# Mutating a minibinder against a Clostridium DUF4288 protein

The target was a DUF4288 domain-containing protein from Clostridium.

Target sequence: MKTYKTWEVYKMLTENPTLKFKDEFGYCLMVVGKEFVMKDEEEDEDVVHNNIDDKWTLVQNPVDFMTAVKSGKKIKVEHEAIKHFELKCTSEYLTLFVVVEELGKNLDSISLREILTEGKFYIEE

Starting binder sequence: NEELEELIEEIYEELDERLLATIESVAESYRAQSPKAGPEEEINAVVDALMEYIERARREMYERVNQ

Modelled complex:
């Protein structure tokens, strides 16, 4: 998973204030109005400090299956029917074929169709 | 067994490239045949083709690895 340094996060948020980043402890860094805001894991309270050495990951919004396919990039999937499975495709970004192969090995055709049509997909940056 | 691992990796790359091409072809063909259909009907056609592709791809991989 790609990580960013604190200075890169501030640069990216300046260029695109709709982004959101999370550090390894779950603290979030984002823009609210015109201010950089850091909140705790539950986004309840503002936190006043961050370190230049912190490592951040981009928080991404889910897309539908066809959008993920058309990206041509690695993807991962989230769906209630498989959240109790320990599948690689739910925690790692993988190529489309590998994702669908893993799902097909573990699910019947009805469940596979449900996940592909209703699942939340995430595209690797 | 490095030769086997390299063969499997090559096969996965080929199957992934062909899968993406297959999906694009199915989506394009569906839109041409059913121009009034909505996006939901297109995705169902793609899903059907995908499920058939996986079965053929598994058989192809088995045959190539065991030759």
């Amino acid at each position: 998973m790609k990580t960013y340094k604190t200075w890169e996060v501030y640069k990216m948020l300046t260029e695109n204030p709709t982004l959101k980043f999370k550090d390894e402890f779950g603290y979030c860094l984002m823009v609210v109005g015109k201010e950089f805001v850091m909140k705790d894991e539950e986004e309840d309270e503002d936190v006043v400090h961050n370190n230049i050495d912190d490592k951040w990951t981009l928080v991404q919004n889910p897309v539908d299956f066809m959008t993920a396919v058309k990206s041509g990039k690695k993807i991962k999937v989230e769906h209630e029917a498989i959240k109790h499975f320990e599948l690689k495709c739910t925690s790692e970004y993988l190529t489309l074929f590998v994702v669908v192969e893993e799902l097909g090995k573990n699910l019947d055709s009805i469940s596979l169709r449900e996940i592909l049509t209703e699942g939340k997909f995430y595209i690797e940056e | 067994n490095e030769e086997l691992e390299e063969l499997i990796e090559e096969i996965y790359e080929e199957l992934d490239e062909r899968l993406l091409a297959t999906i694009e072809s199915v989506a394009e063909s569906y839109r041409a045949q059913s121009p009034k259909a909505g996006p939901e009907e297109e995705i169902n056609a793609v899903v059907d083709a995908l499920m058939e592709y996986i079965e053929r791809a598994r058989r192809e991989m088995y045959e190539r690895v065991n030759q």

All structures and binding changes described here were predicted by computer, not measured.

## Contacts along both helices

The first mutant combined Ile43→Gln and Val47→Asn, and predicted binding fell sharply below that of the starting design, the initial running best. On the binder's helix 2, Ile43 had rested against the target's Phe65 and Met66, and Val47 against its Arg113 and Leu116. The mutant could not be placed reliably, perhaps because polar amides suited this largely nonpolar surface poorly.

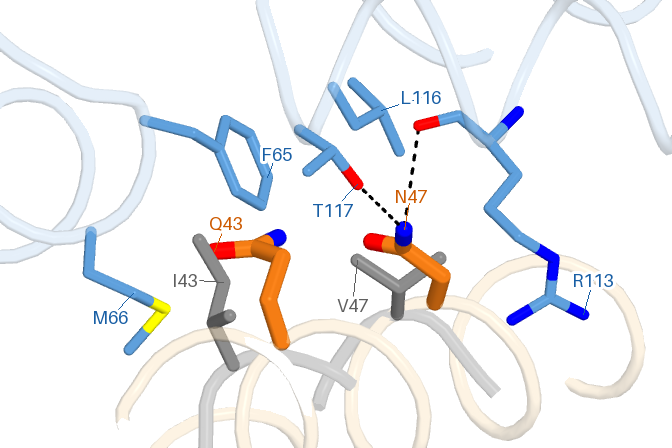
Binder mutations Ile43→Gln and Val47→Asn near target Phe65, Met66, Arg113 and Leu116, with old side chains gray, new ones orange and target residues blue. These views use one predicted model apiece and draw its polar contacts as dashes; only those that persist from model to model count as bonds in the text.

The mutant with Asp16→Ser and Met51→Glu was dropped, as it was predicted to bind less well. Ser16, on helix 1, kept the aspartate's hydrogen bond to the backbone of target Phe97 and added one to Thr95, but no longer packed against Phe97. Glu51 traded methionine's packing on target Ser109 and Leu112 for a hydrogen bond to Ser109. Elsewhere, binder Arg58 gained a salt bridge to target Glu101, while binder Tyr12 lost its hydrogen bond there and binder Val46 left target Met66. The new polar contacts apparently did not repay the losses.

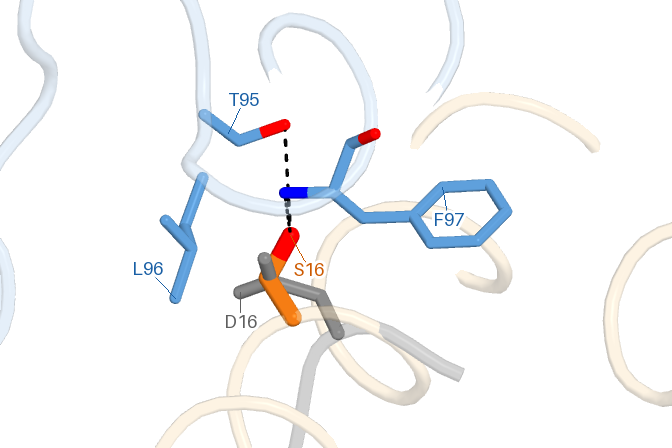
Binder Asp16→Ser beside target Thr95, Leu96 and Phe97.

Together, Leu15→Phe, Leu50→Tyr and Tyr53→Leu greatly destabilized the modelled complex. Binder Leu15 and Tyr53 had both touched the target's Phe97, and binder Leu50 its Val100. Redistributing aromatic bulk may have spoiled the fit, but no dependable structure emerged to show how.

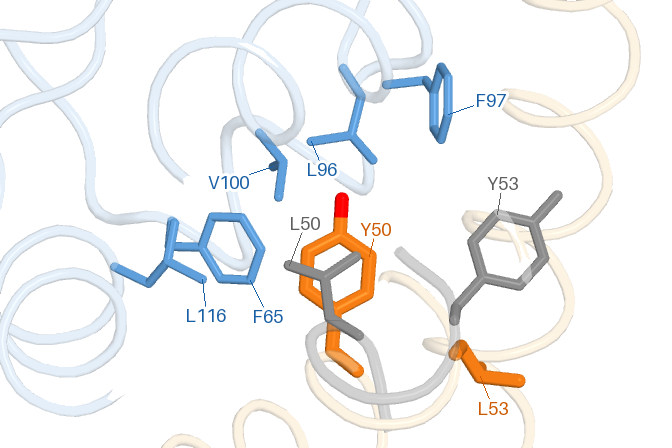
Binder Leu50→Tyr and Tyr53→Leu near target Phe65, Phe97 and Val100.

With Tyr12→Phe, Asp16→Leu and Val47→Phe, computed binding dropped far below the running best, and the binder's position was uncertain. The mutations removed the side chains that had hydrogen-bonded to target Glu101 and the Phe97 backbone, and put a ring where valine had met target Arg113 and Leu116. Added hydrophobicity was evidently not enough.

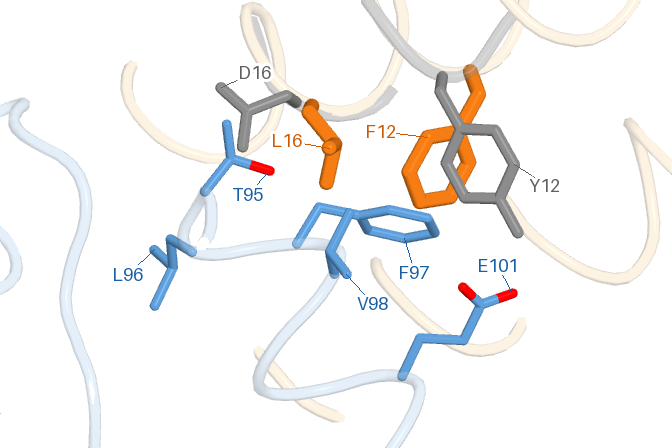
Binder Tyr12→Phe and Asp16→Leu, laid onto the earlier design's pose, near target Phe97, Val98 and Glu101.

The Tyr12→Leu, Leu19→Phe mutant was set aside for weaker predicted binding. Binder Tyr12 had covered the target's Phe97, Val98 and Glu101, and binder Leu19 its Leu96 and Phe97. With no trustworthy pose, the cost could not be assigned to either mutation.

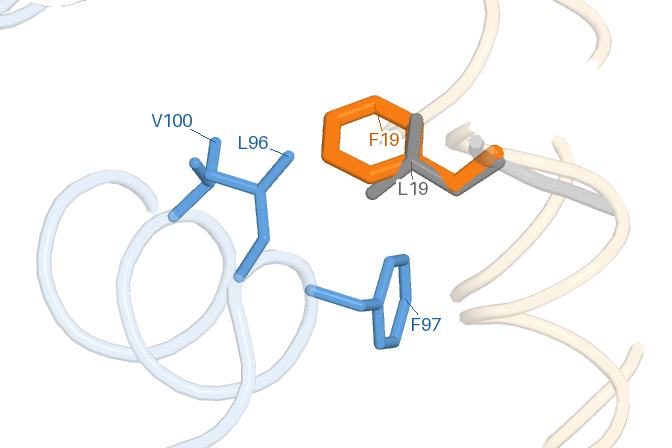
Binder Leu19→Phe near target Leu96, Phe97 and Val100.

## The site beside Met66

Ile43→Leu stabilized the modelled complex, and this mutant became the running best. The side chain stayed on target Met66 but exchanged Phe65 for Thr117. Leucine has the same volume as isoleucine and branches one carbon farther from the backbone, so the gain probably came from shape.

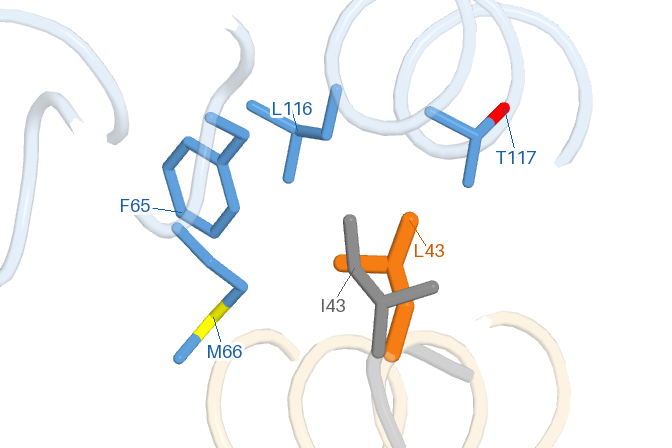
Binder Ile43→Leu among target Phe65, Met66, Leu116 and Thr117.

After Leu43→Met, predicted binding moved downward, and leucine was retained. Methionine kept the contacts with target Met66 and Thr117 and reached Phe65 as well. Touching more neighbors did not help, possibly because a flexible, unbranched chain pays more to be held still.

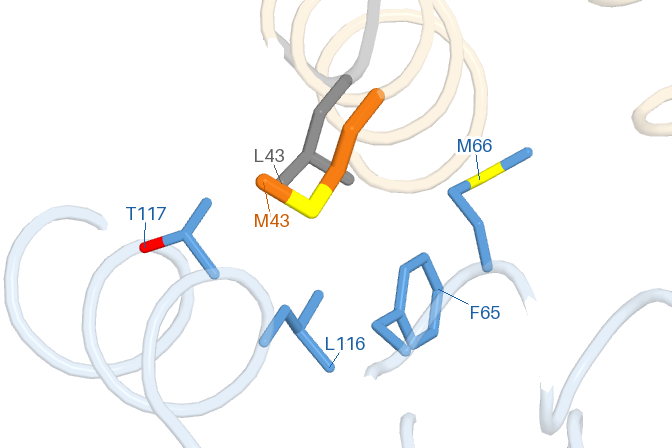
Binder Leu43→Met among target Phe65, Met66, Leu116 and Thr117.

## Helix 2 and the margins of the interface

The mutant carrying Val47→Pro, Ala57→Val and Arg58→Tyr was rejected, with far poorer predicted binding and no settled pose. Binder Ala57 had lain against target Phe97, while Arg58 had only grazed target Glu101, Gly104 and Lys105. Proline cannot donate a backbone hydrogen bond and may have distorted helix 2 where Val47 met the target, although it was not tested alone.

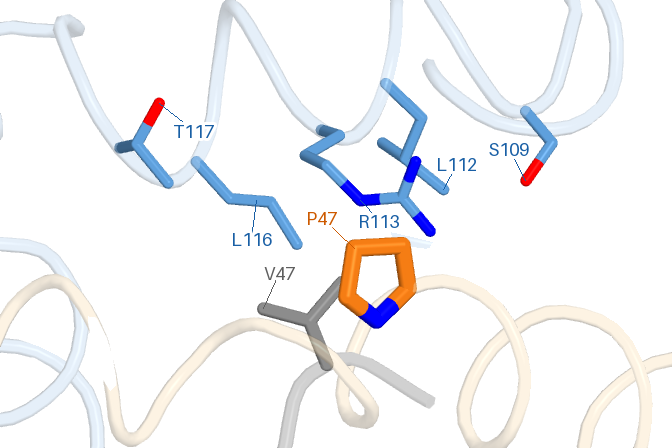
Binder Val47→Pro near target Leu112, Arg113 and Leu116.

Glu24→Ile left the computed stability of the complex about the same and was not carried forward. Neither side chain at this helix 1 position made lasting contact with the target, which probably explains the indifference. Elsewhere, binder Met51 gained packing on target Leu112, binder Ile54 slipped off target Phe97, and binder Arg31 approached the like-charged target Lys70.

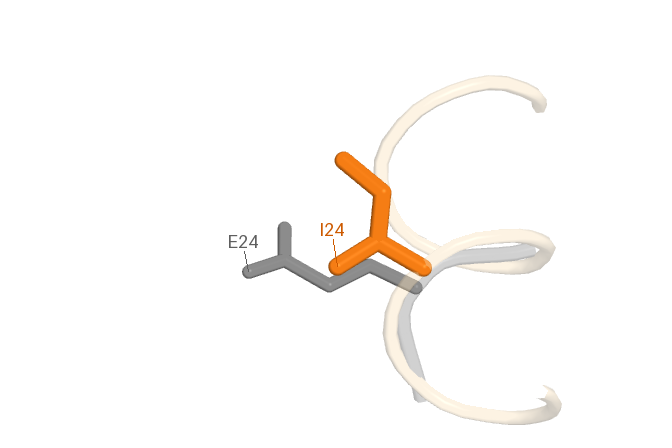
Binder Glu24→Ile, with no target residue close enough to be drawn.

Pro39→Arg lowered predicted binding relative to the running best. Proline had made no consistent contact, whereas arginine formed a salt bridge with Asp64 in a target loop. Binder Arg31 again came near target Lys70, but it had done so in the previous mutant without a net penalty, so the contacts did not readily explain the decline.

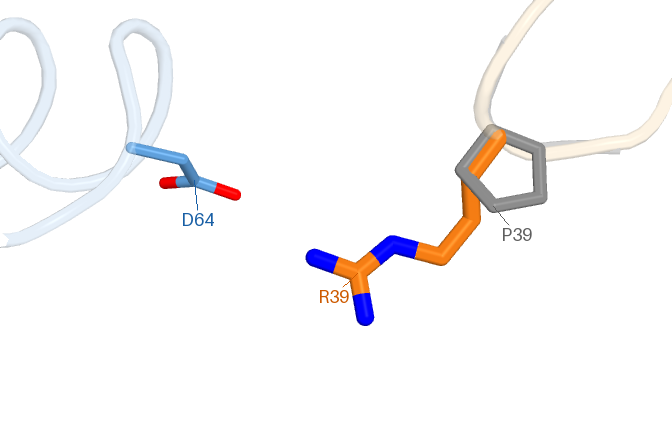
Binder Pro39→Arg beside target Asp64.

The Val46→Ile, Leu50→Phe, Arg58→Lys mutant was discarded, its expected binding much weaker and its placement unresolved. In the running best, binder Val46 met target Met66, and binder Leu50 met target Phe65 and Val100. Enlarging both may have crowded the interface. The conservative change at the peripheral position 58 seemed a less likely cause.

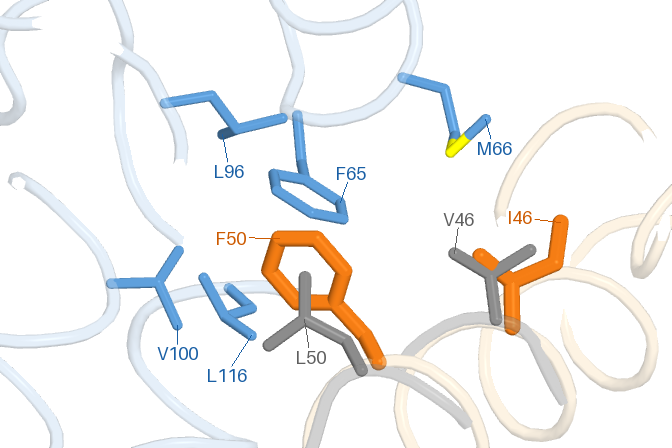
Binder Leu50→Phe and Val46→Ile near target Phe65, Met66 and Val100.

## The Phe97 region and the polar rim

Asp16→Ser, now on its own, strongly destabilized the predicted complex. Aspartate had packed against target Thr95 and Phe97 and hydrogen-bonded to the Phe97 backbone. Serine kept that bond and added one to Thr95, and binder Leu20 gained contact with target Val69, but the packing at position 16 disappeared. Aspartate's size or charge therefore seemed to supply something a hydroxyl could not.

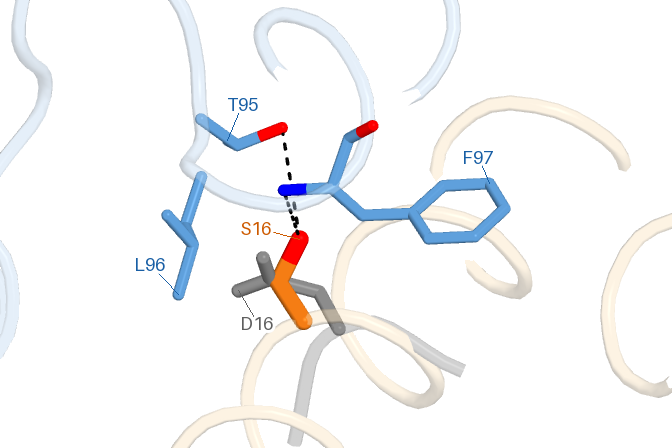
Binder Asp16→Ser beside target Thr95, Leu96 and Phe97.

With Tyr12→Ser, Pro39→Arg and Leu50→Ile, modelled binding rose, and all three mutations entered the running best. Ser12 only brushed target Phe97 and Val98, giving up tyrosine's packing and its hydrogen bond to Glu101. Arg39 found no stable partner, Ile50 kept leucine's contacts with target Phe65 and Val100, and binder Ile54 lost touch with target Phe97. These contacts did not account for the gain, and no single mutation could be credited, though Tyr12 was clearly dispensable in this combination.

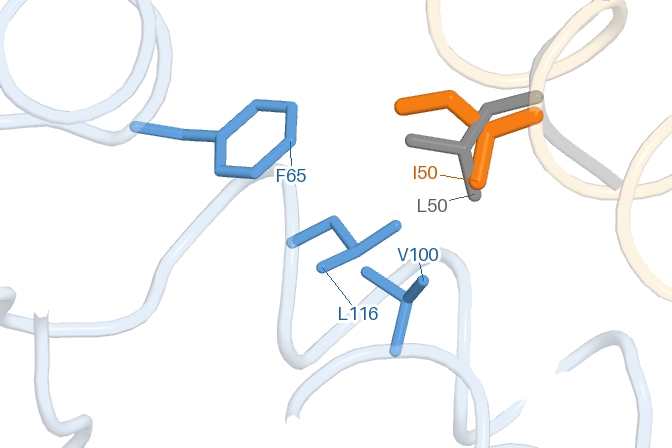
Binder Leu50→Ile among target Phe65, Val100 and Leu116.

The Asp16→Thr, Val47→Tyr mutant was dropped, with much worse predicted binding and no credible pose. Binder Asp16 had by then been hydrogen-bonding to the backbone of both Leu96 and Phe97 in the target. Threonine removed its carboxylate, while tyrosine placed a large ring where valine had fitted against target Arg113 and Leu116. Either could have been responsible.

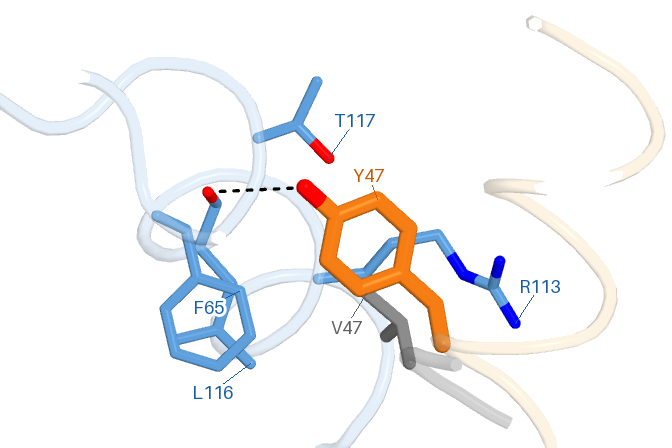
Binder Val47→Tyr near target Arg113, Leu116 and Thr117.

Glu40→Arg with Ile54→Leu made the computed complex more stable, and the mutant took over as the running best. Glu40 had lacked a regular partner, but arginine formed a salt bridge with target Glu118. Ile54 had packed only on target Val100, whereas leucine also reached Phe97 and Glu101. In addition, binder Ile23 gained packing on target Met66, and binder Asn44 hydrogen-bonded to target Arg113. Charge pairing and fuller packing were both plausible contributors.

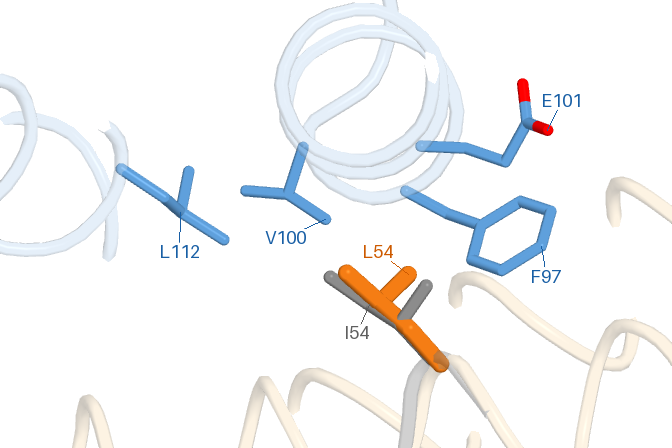
Binder Ile54→Leu among target Phe97, Val100 and Glu101.

Asp16→Ser with Met61→Phe sent predicted binding steeply downward. Position 61 made no persistent contact before or after. Ser16 preserved the bonds to the target backbone and the packing on Phe97, and replaced packing on Thr95 with a hydrogen bond. Binder Leu19 lost target Phe97, binder Leu20 shifted from target Leu96 to Val69, and binder Asn44 lost its backbone bond with target Arg113. A new salt bridge from binder Arg58 to target Glu101 did not compensate. The earlier single mutant suggested that losing aspartate was again the main cost.

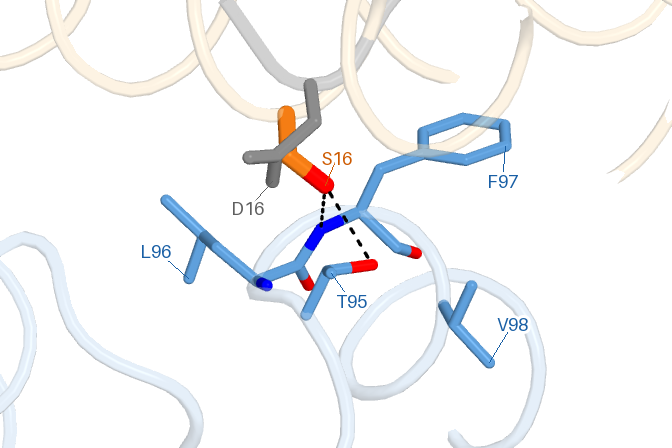
Binder Asp16→Ser near target Thr95, Leu96, Phe97 and Val98.

## The assembled interface

The best design overall carried Tyr12→Ser, Pro39→Arg, Glu40→Arg, Ile43→Leu, Leu50→Ile and Ile54→Leu. It was predicted to bind far better than the starting design, through a confidently modelled interface in which binder Arg39 paired with target Asp64.

Final binder sequence: NEELEELIEEISEELDERLLATIESVAESYRAQSPKAGRREELNAVVDAIMEYLERARREMYERVNQ

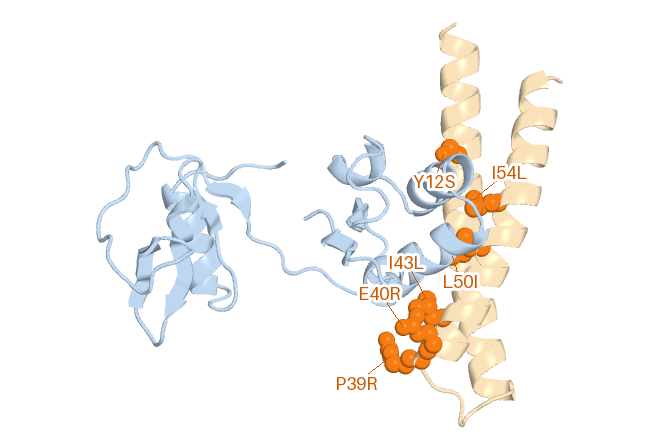
The whole final complex, with the target pale blue, the binder pale orange and the side chains that differ from the start as orange spheres.

The predictions favored a closely fitted nonpolar core. Binder Leu15, Leu19, Leu20, Tyr53, Leu54 and Ala57 covered the target's Leu96–Phe97 patch, while binder Ile23, Leu43, Val46 and Ile50 covered the surface around its Phe65 and Met66. Leucine outperformed both isoleucine and methionine at position 43. Binder Val47 and Met51 supplied packing along the target helix bearing Leu112, Arg113 and Leu116.

Among polar residues, the predictions most clearly favored binder Asp16 against the backbone of target Leu96 and Phe97. The best design also paired binder Asn44 and Asp48 with target Arg113, and binder Arg39 and Arg40 with target Asp64 and Glu118, although Arg39 had been unfavorable when introduced alone.

The predictions argued most directly against serine at binder position 16. They also disfavored every mutant that replaced Val47 or put an aromatic ring at position 50, though these always carried other mutations. An extra hydrogen bond or salt bridge was not, by itself, a sign of better predicted binding.